Notes on a nanobody designed against UPF0225 protein NCTC13159_02152

The starting design was a 117-residue nanobody (VHH) modelled against the UPF0225 protein NCTC13159_02152 from Pseudomonadota. All structures and binding effects described here were computed, and would need experiments to confirm them.

Target sequence: MARPDSSRPRAPENEREACPCGGLAFADCCGRYLEHGDIPPTAEALMRSRYTAFVRHDAPYLLDTWAARTRPAALDFADAPQWLGLQVKAHVQHDDTHAEVEFVARYKVGGRAHRLHERSRFERSNDGRWRYIDGDLFE

Starting nanobody: EVQLVESGGGLVQTGGSLRLSCTASGSTFKIIFLGWYRQVPGTQYELVAGITNGGVADYEDSVKGRFTISRDNAKNTLYLQMNSLKPEDTGMYYCAGLFSGPWVFSWGQGTQVTVSS

The two are predicted to dock like this:
Amino acid sequence: MARPDSSRPRAPENEREACPCGGLAFADCCGRYLEHGDIPPTAEALMRSRYTAFVRHDAPYLLDTWAARTRPAALDFADAPQWLGLQVKAHVQHDDTHAEVEFVARYKVGGRAHRLHERSRFERSNDGRWRYIDGDLFE
Amino acid sequence: EVQLVESGGGLVQTGGSLRLSCTASGSTFKIIFLGWYRQVPGTQYELVAGITNGGVADYEDSVKGRFTISRDNAKNTLYLQMNSLKPEDTGMYYCAGLFSGPWVFSWGQGTQVTVSS
């Protein structure tokens, strides 16, 4: 039997980590958008990249992918929850410039796991890029 | 910009009751989770009770059966009914909320609960 795993380097590298959004390895998934400047081609890809940016505390990416009229002035992650995973439930593109993504994100607070179930709205800006607007929470 | 304002703390004898309130204002983002935290001596906060936007409540084991958390979505107000209070429940109680959109917690300034022997 081959023993490739027993000789692997101990230190994890970003390009080998699983993507927080639940896709491929980070480098082949959201890393394309966060680190290499590729443009997410759909609202779902954007939403997944924004989840990963929240996990990684990437405020510049989050603010740059937020619609200007709903964008907060700043993001401070000192009190961010621990994110535990993402499951996209549905992606609906209404037309060339409007889409929604329904998802469940899990997070941990006080040693307990909880679920965020949201339908987020996205628009494609004049520069051709999808941006987050806001969302509605499921009960 | 978001403000969380706690009230209802005070001094009470062992076995007594208090009702804490927390009102959120100043945010257009929706509330994902609201919780009551108490500061353990030193620097740690512990979640005493929390409730999601869908009404799912969780409690620390030591307060189950004695404390009840609830929320009034129309008033953006969180309540904690504390019964059968013990000296061990003494502490500074903070309301904290997790908001959709920015996905970070906002904290109130706290309300003191003191349970005497």

Residues are numbered sequentially along each chain, without an antibody numbering scheme. In the starting model, the binder's CDR3 set Trp103 among the target's Tyr51, Phe54, Trp83, Phe103 and Leu116, laid Leu98 against Pro81 and Tyr107, and made a backbone hydrogen bond from Phe105 to Asp79. In CDR1, Ile32 and Phe33 rested on target strands, while Lys30 formed a salt bridge with target Asp136. Asn53 of CDR2 hydrogen-bonded to the backbone of target Phe138. Each round tested one or more swaps in the binder against the current lead, initially this design.

Round 1. I32Y replaced a CDR1 isoleucine that packed against the target's Tyr107, Leu116 and Leu137. Next to the current lead, the variant was predicted to bind worse. The tyrosine kept both leucines and reached Glu118 but lost Tyr107, and the binder's Ser100 lost its hydrogen bond to Glu118. The long ring probably fitted this hydrophobic patch less well than a compact branched chain. Ile32 stayed.

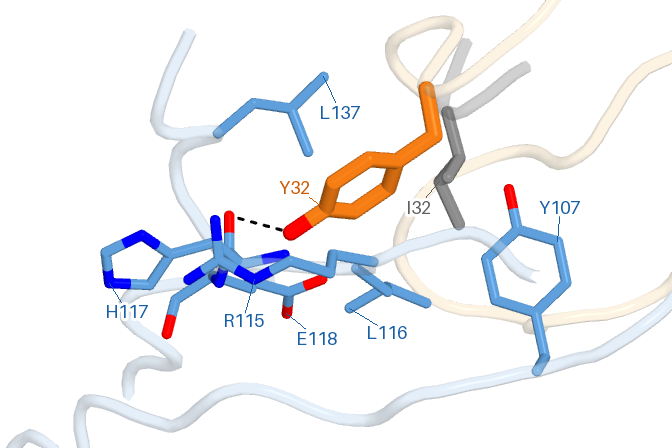
I32Y near target Tyr107, Leu116, Glu118 and Leu137, with the old side chain gray, the new one orange and target residues blue. Only one of the repeated predictions is pictured each time, with dashes for its possible hydrogen bonds; a bond that most other predictions lack is treated as absent in the text.

Round 2. W103P changed the CDR3 tryptophan that lay among target Tyr51, Phe54, Trp83, Phe103 and Leu116. The binder carrying it underperformed the current lead in predicted binding. Proline retained only Phe54 and Trp83, and although the neighbouring Pro102 picked up target Pro72 and Leu75, binder Ser100 lost its hydrogen bond to Glu118. A small ring presumably could not fill the space of an indole, so the swap was dropped.

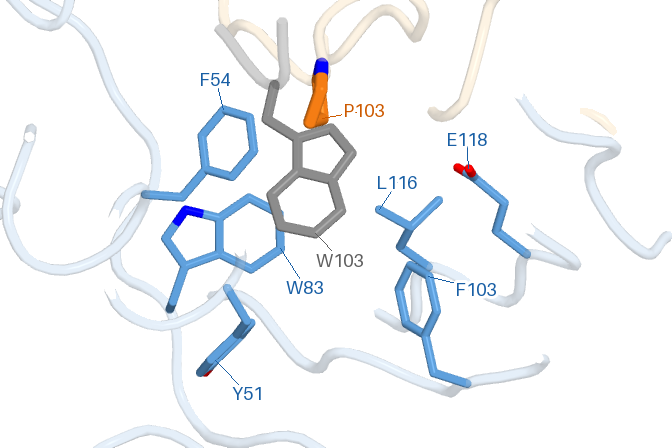
W103P with target Tyr51, Phe54, Trp83, Phe103 and Leu116.

Round 3. P102I replaced a CDR3 proline that only grazed the target's Phe54, Trp66 and Leu75. In the calculation, this swap favored binding. Isoleucine packed against Trp66, and elsewhere the binder's Thr52 took up contact with His114 as Phe33 let go of it. A side chain able to reach the tryptophan may explain the gain, as may relief from proline's backbone constraint. P102I became the current lead.

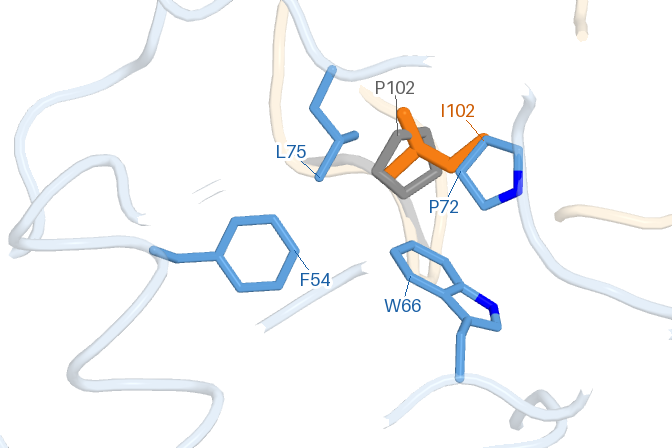
P102I with target Phe54, Trp66, Pro72 and Leu75.

Round 4. I32T altered the CDR1 isoleucine lying against target Tyr107, Leu116 and Leu137. In silico, the swap lowered affinity. Threonine held Tyr107 and Leu116 but no longer reached Leu137. Both this smaller polar residue and the larger tyrosine had given up part of the patch, suggesting that isoleucine had the size and nonpolar surface to span it. The lead was unchanged.

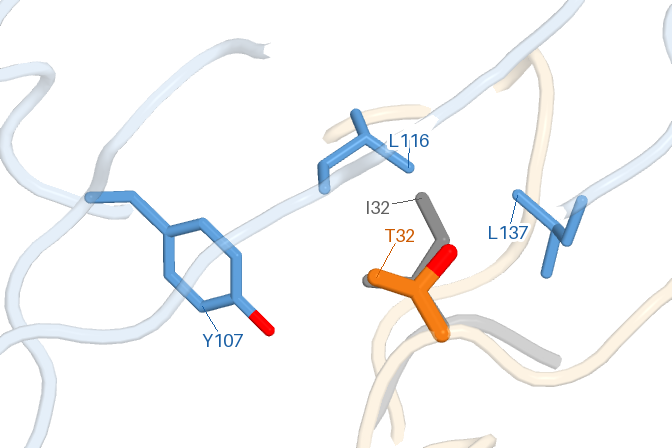
I32T with target Tyr107, Leu116 and Leu137.

Round 5. L98Y replaced the CDR3 leucine that rested on target Pro81 and Tyr107. The modelled interaction lost a great deal of strength against the current lead. Tyrosine kept both partners and added Val109, but the binder's Ser100 lost its hydrogen bond to Glu118, Thr52 left His114 and Lys30 left Leu137. The bulky ring may have nudged the surrounding loops out of place, at a cost exceeding any local gain. Leu98 was retained.

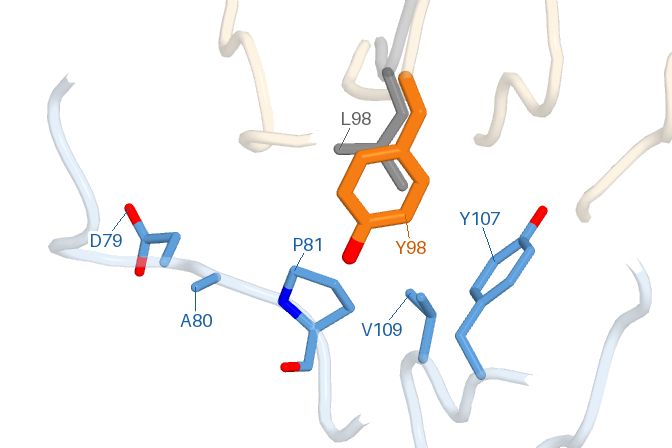
L98Y with target Asp79, Pro81, Tyr107 and Val109.

Round 6. G54V added a side chain to a CDR2 glycine that had no lasting contact with the target. The variant was predicted to bind better. Valine packed against Glu139, the target's last residue, with no other contacts changing. It probably supplied extra contact surface at the rim, where even a glutamate offers nonpolar carbons to lean on. G54V joined P102I in the current lead.

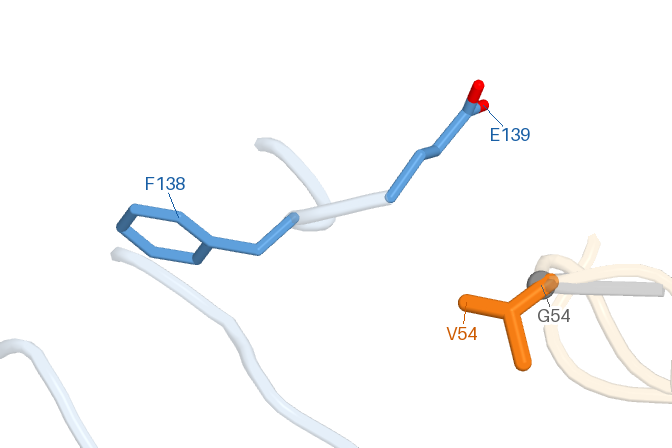
G54V beside target Phe138 and Glu139.

Round 7. A57I enlarged a CDR2 alanine that made no persistent target contact. Compared with the current lead, the variant bound about equally well in the prediction. Isoleucine did not engage the target either, so the added hydrophobic bulk apparently had nothing to bury against. The swap was not carried forward.

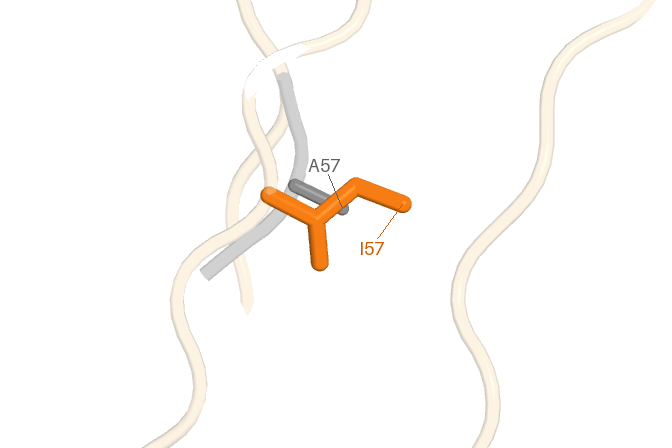
A57I, with no target residue close enough to be drawn.

Round 8. L98E/G101N changed two CDR3 residues: the leucine on target Pro81 and Tyr107, and a glycine that brushed Arg50, Phe54, Trp66, Glu118 and Tyr132. This binder fell far short of the current lead in predicted binding. No reliable bound arrangement emerged, so new contacts could not be assigned. Burying a carboxylate at a hydrophobic site would plausibly be costly, but the asparagine could also have contributed. Both swaps were discarded.

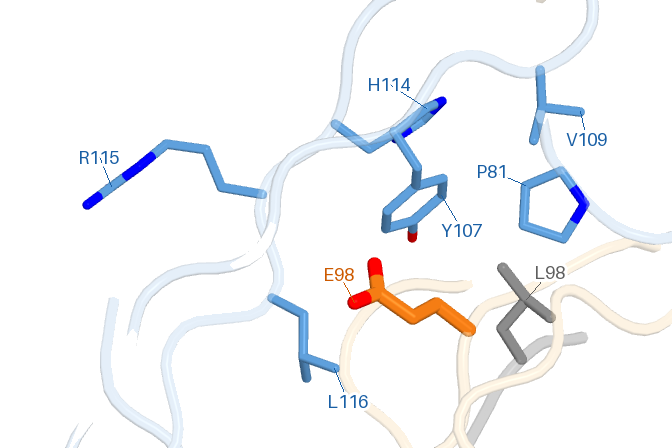
L98E with target Pro81, Tyr107, Val109 and Leu116.

Round 9. G101S/W103F replaced that lightly touching glycine and the tryptophan in the target's aromatic cluster. Together the swaps disfavored binding in the model. Serine packed against target Trp66 and Tyr132 and hydrogen-bonded to the latter. Phenylalanine kept Phe54, Trp83 and Leu116 but lost the target's Tyr51 and Phe103. A less completely filled cluster was a likely cause, though the serine's effect could not be separated. The lead stood.

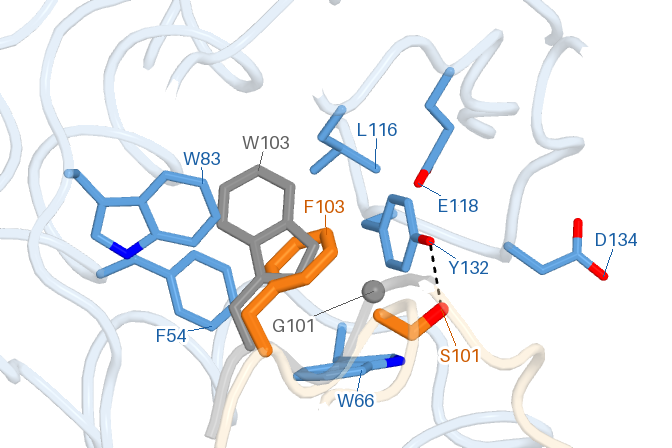
G101S/W103F with target Phe54, Trp66, Trp83, Leu116 and Tyr132.

Round 10. L98A shortened the leucine that sat against target Pro81 and Tyr107. Computed affinity dropped sharply. Alanine made no sustained target contact, and binder Phe105 lost its packing against Ala80. With tyrosine also faring badly, the site seemed to need a medium-sized hydrophobic side chain that reached the target without crowding it. Leu98 again stayed.

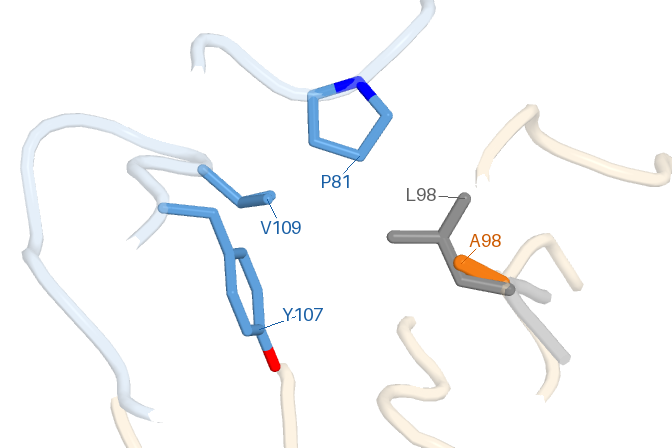
L98A with target Pro81, Tyr107 and Val109.

Round 11. N53H/S100T changed a CDR2 asparagine that hydrogen-bonded to the backbone of target Phe138 and a CDR3 serine that hydrogen-bonded to Glu118; both also touched Leu137. The predicted interaction kept roughly the strength of the current lead. Histidine reproduced the asparagine's contacts. Threonine stayed on Leu137 and traded the Glu118 hydrogen bond for packing, while binder Phe33 gained Tyr107. The swaps may each have been neutral or may have offset one another, and the pair was not adopted.

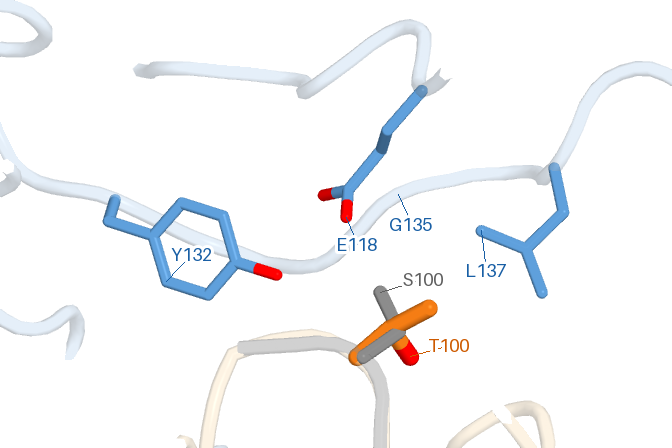
S100T with target Glu118, Tyr132, Gly135 and Leu137.

Round 12. W103P was tried on the lead containing G54V/P102I, where the tryptophan still contacted target Tyr51, Phe54, Trp83, Phe103 and Leu116. The variant was expected to bind far worse. Proline again held only Phe54 and Trp83, while binder Ser100 lost its hydrogen bond to Glu118 and Val104 left Asp76. The earlier gains evidently could not cover for an underfilled cluster. Trp103 was kept.

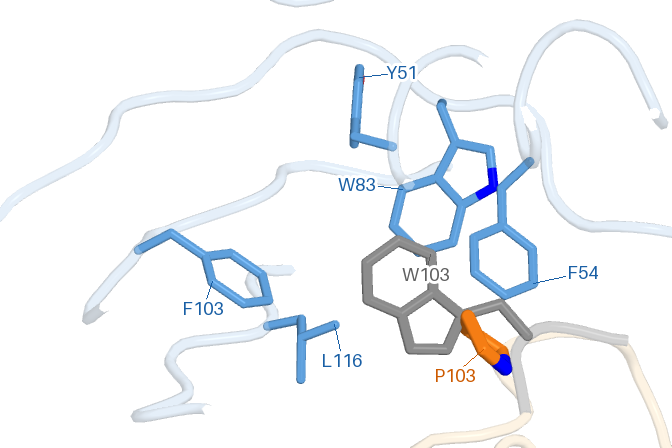
W103P among target Tyr51, Phe54, Trp83, Phe103 and Leu116.

Round 13. I102R replaced the CDR3 isoleucine packed against target Trp66. Set beside the current lead, the variant was predicted to bind about as well. Arginine kept Trp66 and added Pro72, while binder Phe105 lost Ala80. Its long aliphatic stem could presumably do the isoleucine's job, which suggested that reaching Trp66, or simply not being proline, mattered more here than charge. Ile102 remained.

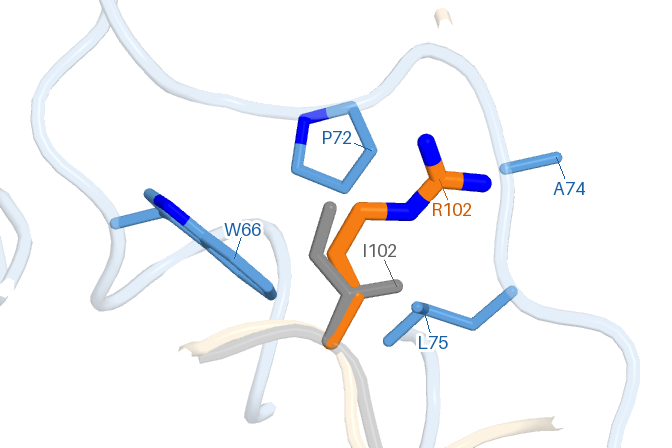
I102R with target Trp66, Pro72, Ala74 and Leu75.

Round 14. I31P/S100T changed a CDR1 isoleucine that scarcely met target Leu137, along with the serine that touched Leu137 and hydrogen-bonded to Glu118. The binder carrying both outperformed the current lead in computed binding. Proline remained at the fringe of Leu137, and threonine packed against Glu118 and Leu137. Binder Phe29 gained Thr70 and Asp134 and Phe33 gained Tyr107, although Lys30 left Leu137 and Phe105 left Ala80. Proline may have settled CDR1 into a better shape. S100T had brought no net gain alongside N53H, but neither swap was tested alone, so the credit belonged to the pair. Both entered the current lead.

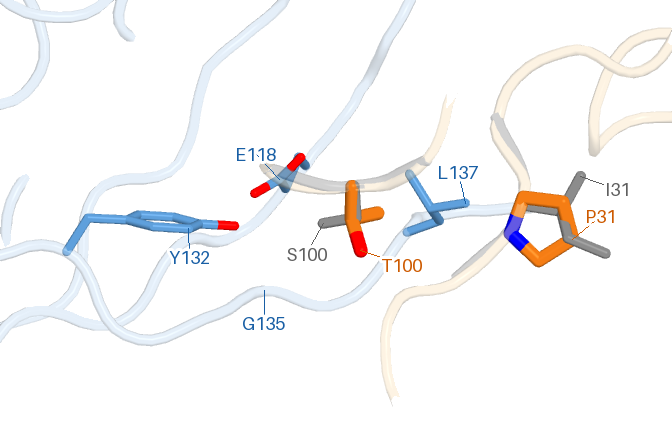
I31P/S100T with target Glu118, Tyr132, Gly135 and Leu137.

Round 15. G101H/W103I replaced the glycine, whose backbone now hydrogen-bonded to target Tyr132, and the tryptophan in the aromatic cluster. The pair strongly disfavored predicted binding. Histidine packed against Trp66, Thr70 and Tyr132 and hydrogen-bonded to the Thr70 backbone, while binder Phe29 lost Thr70 and Asp134. Isoleucine reached only Phe54 and Trp83, as proline had. Poor filling of the cluster and displacement of Phe29 could both have contributed. Neither swap was kept.

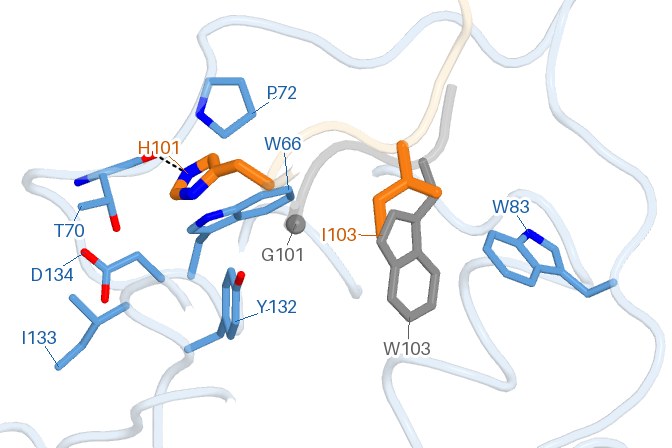
G101H/W103I with target Trp66, Thr70, Trp83, Tyr132 and Asp134.

The best design was the lead from round 14, carrying I31P/G54V/S100T/P102I. It was predicted to bind far better than the starting nanobody, with a confidently modelled interface.

Final nanobody: EVQLVESGGGLVQTGGSLRLSCTASGSTFKPIFLGWYRQVPGTQYELVAGITNVGVADYEDSVKGRFTISRDNAKNTLYLQMNSLKPEDTGMYYCAGLFTGIWVFSWGQGTQVTVSS

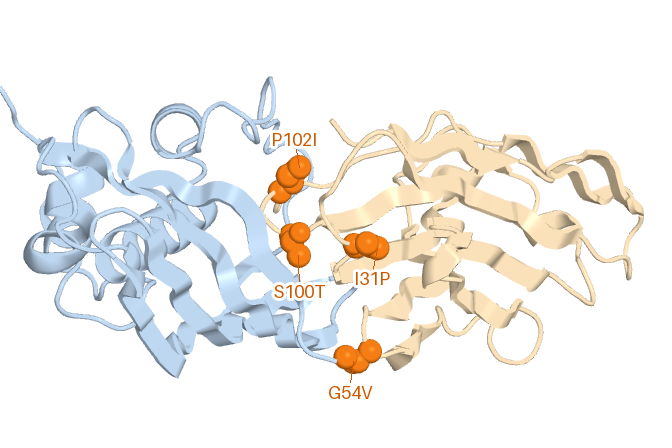
The final complex, with the target pale blue, the binder pale orange and the side chains that differ from the start as orange spheres.

For this target, the predictions favored a hydrophobic core of closely matched side chains. Binder position 103 was best served by tryptophan, the only residue tried that reached the target's Tyr51 and Phe103 as well as Phe54, Trp83 and Leu116. Position 98 favored leucine against target Pro81 and Tyr107, and position 32 favored isoleucine across Tyr107, Leu116 and Leu137. Around that core, the models preferred isoleucine or arginine over proline at 102 beside target Trp66, valine at 54 against Glu139, and the binder's Pro31 and Thr100 as a pair. Polar contacts from binder Lys30 to Asp136 and from the Phe105 backbone to Asp79 were present in both the starting and final designs, but their value went untested.

The predictions argued against shrinking the binder's Trp103, and against making Leu98 or Ile32 either bulkier or smaller. Added bulk at position 57, away from the target, brought nothing. Glycine remained the cautious choice at 101, although its replacements were only tried alongside swaps at sensitive positions. New contacts did not ensure better predicted binding when established ones were lost with them.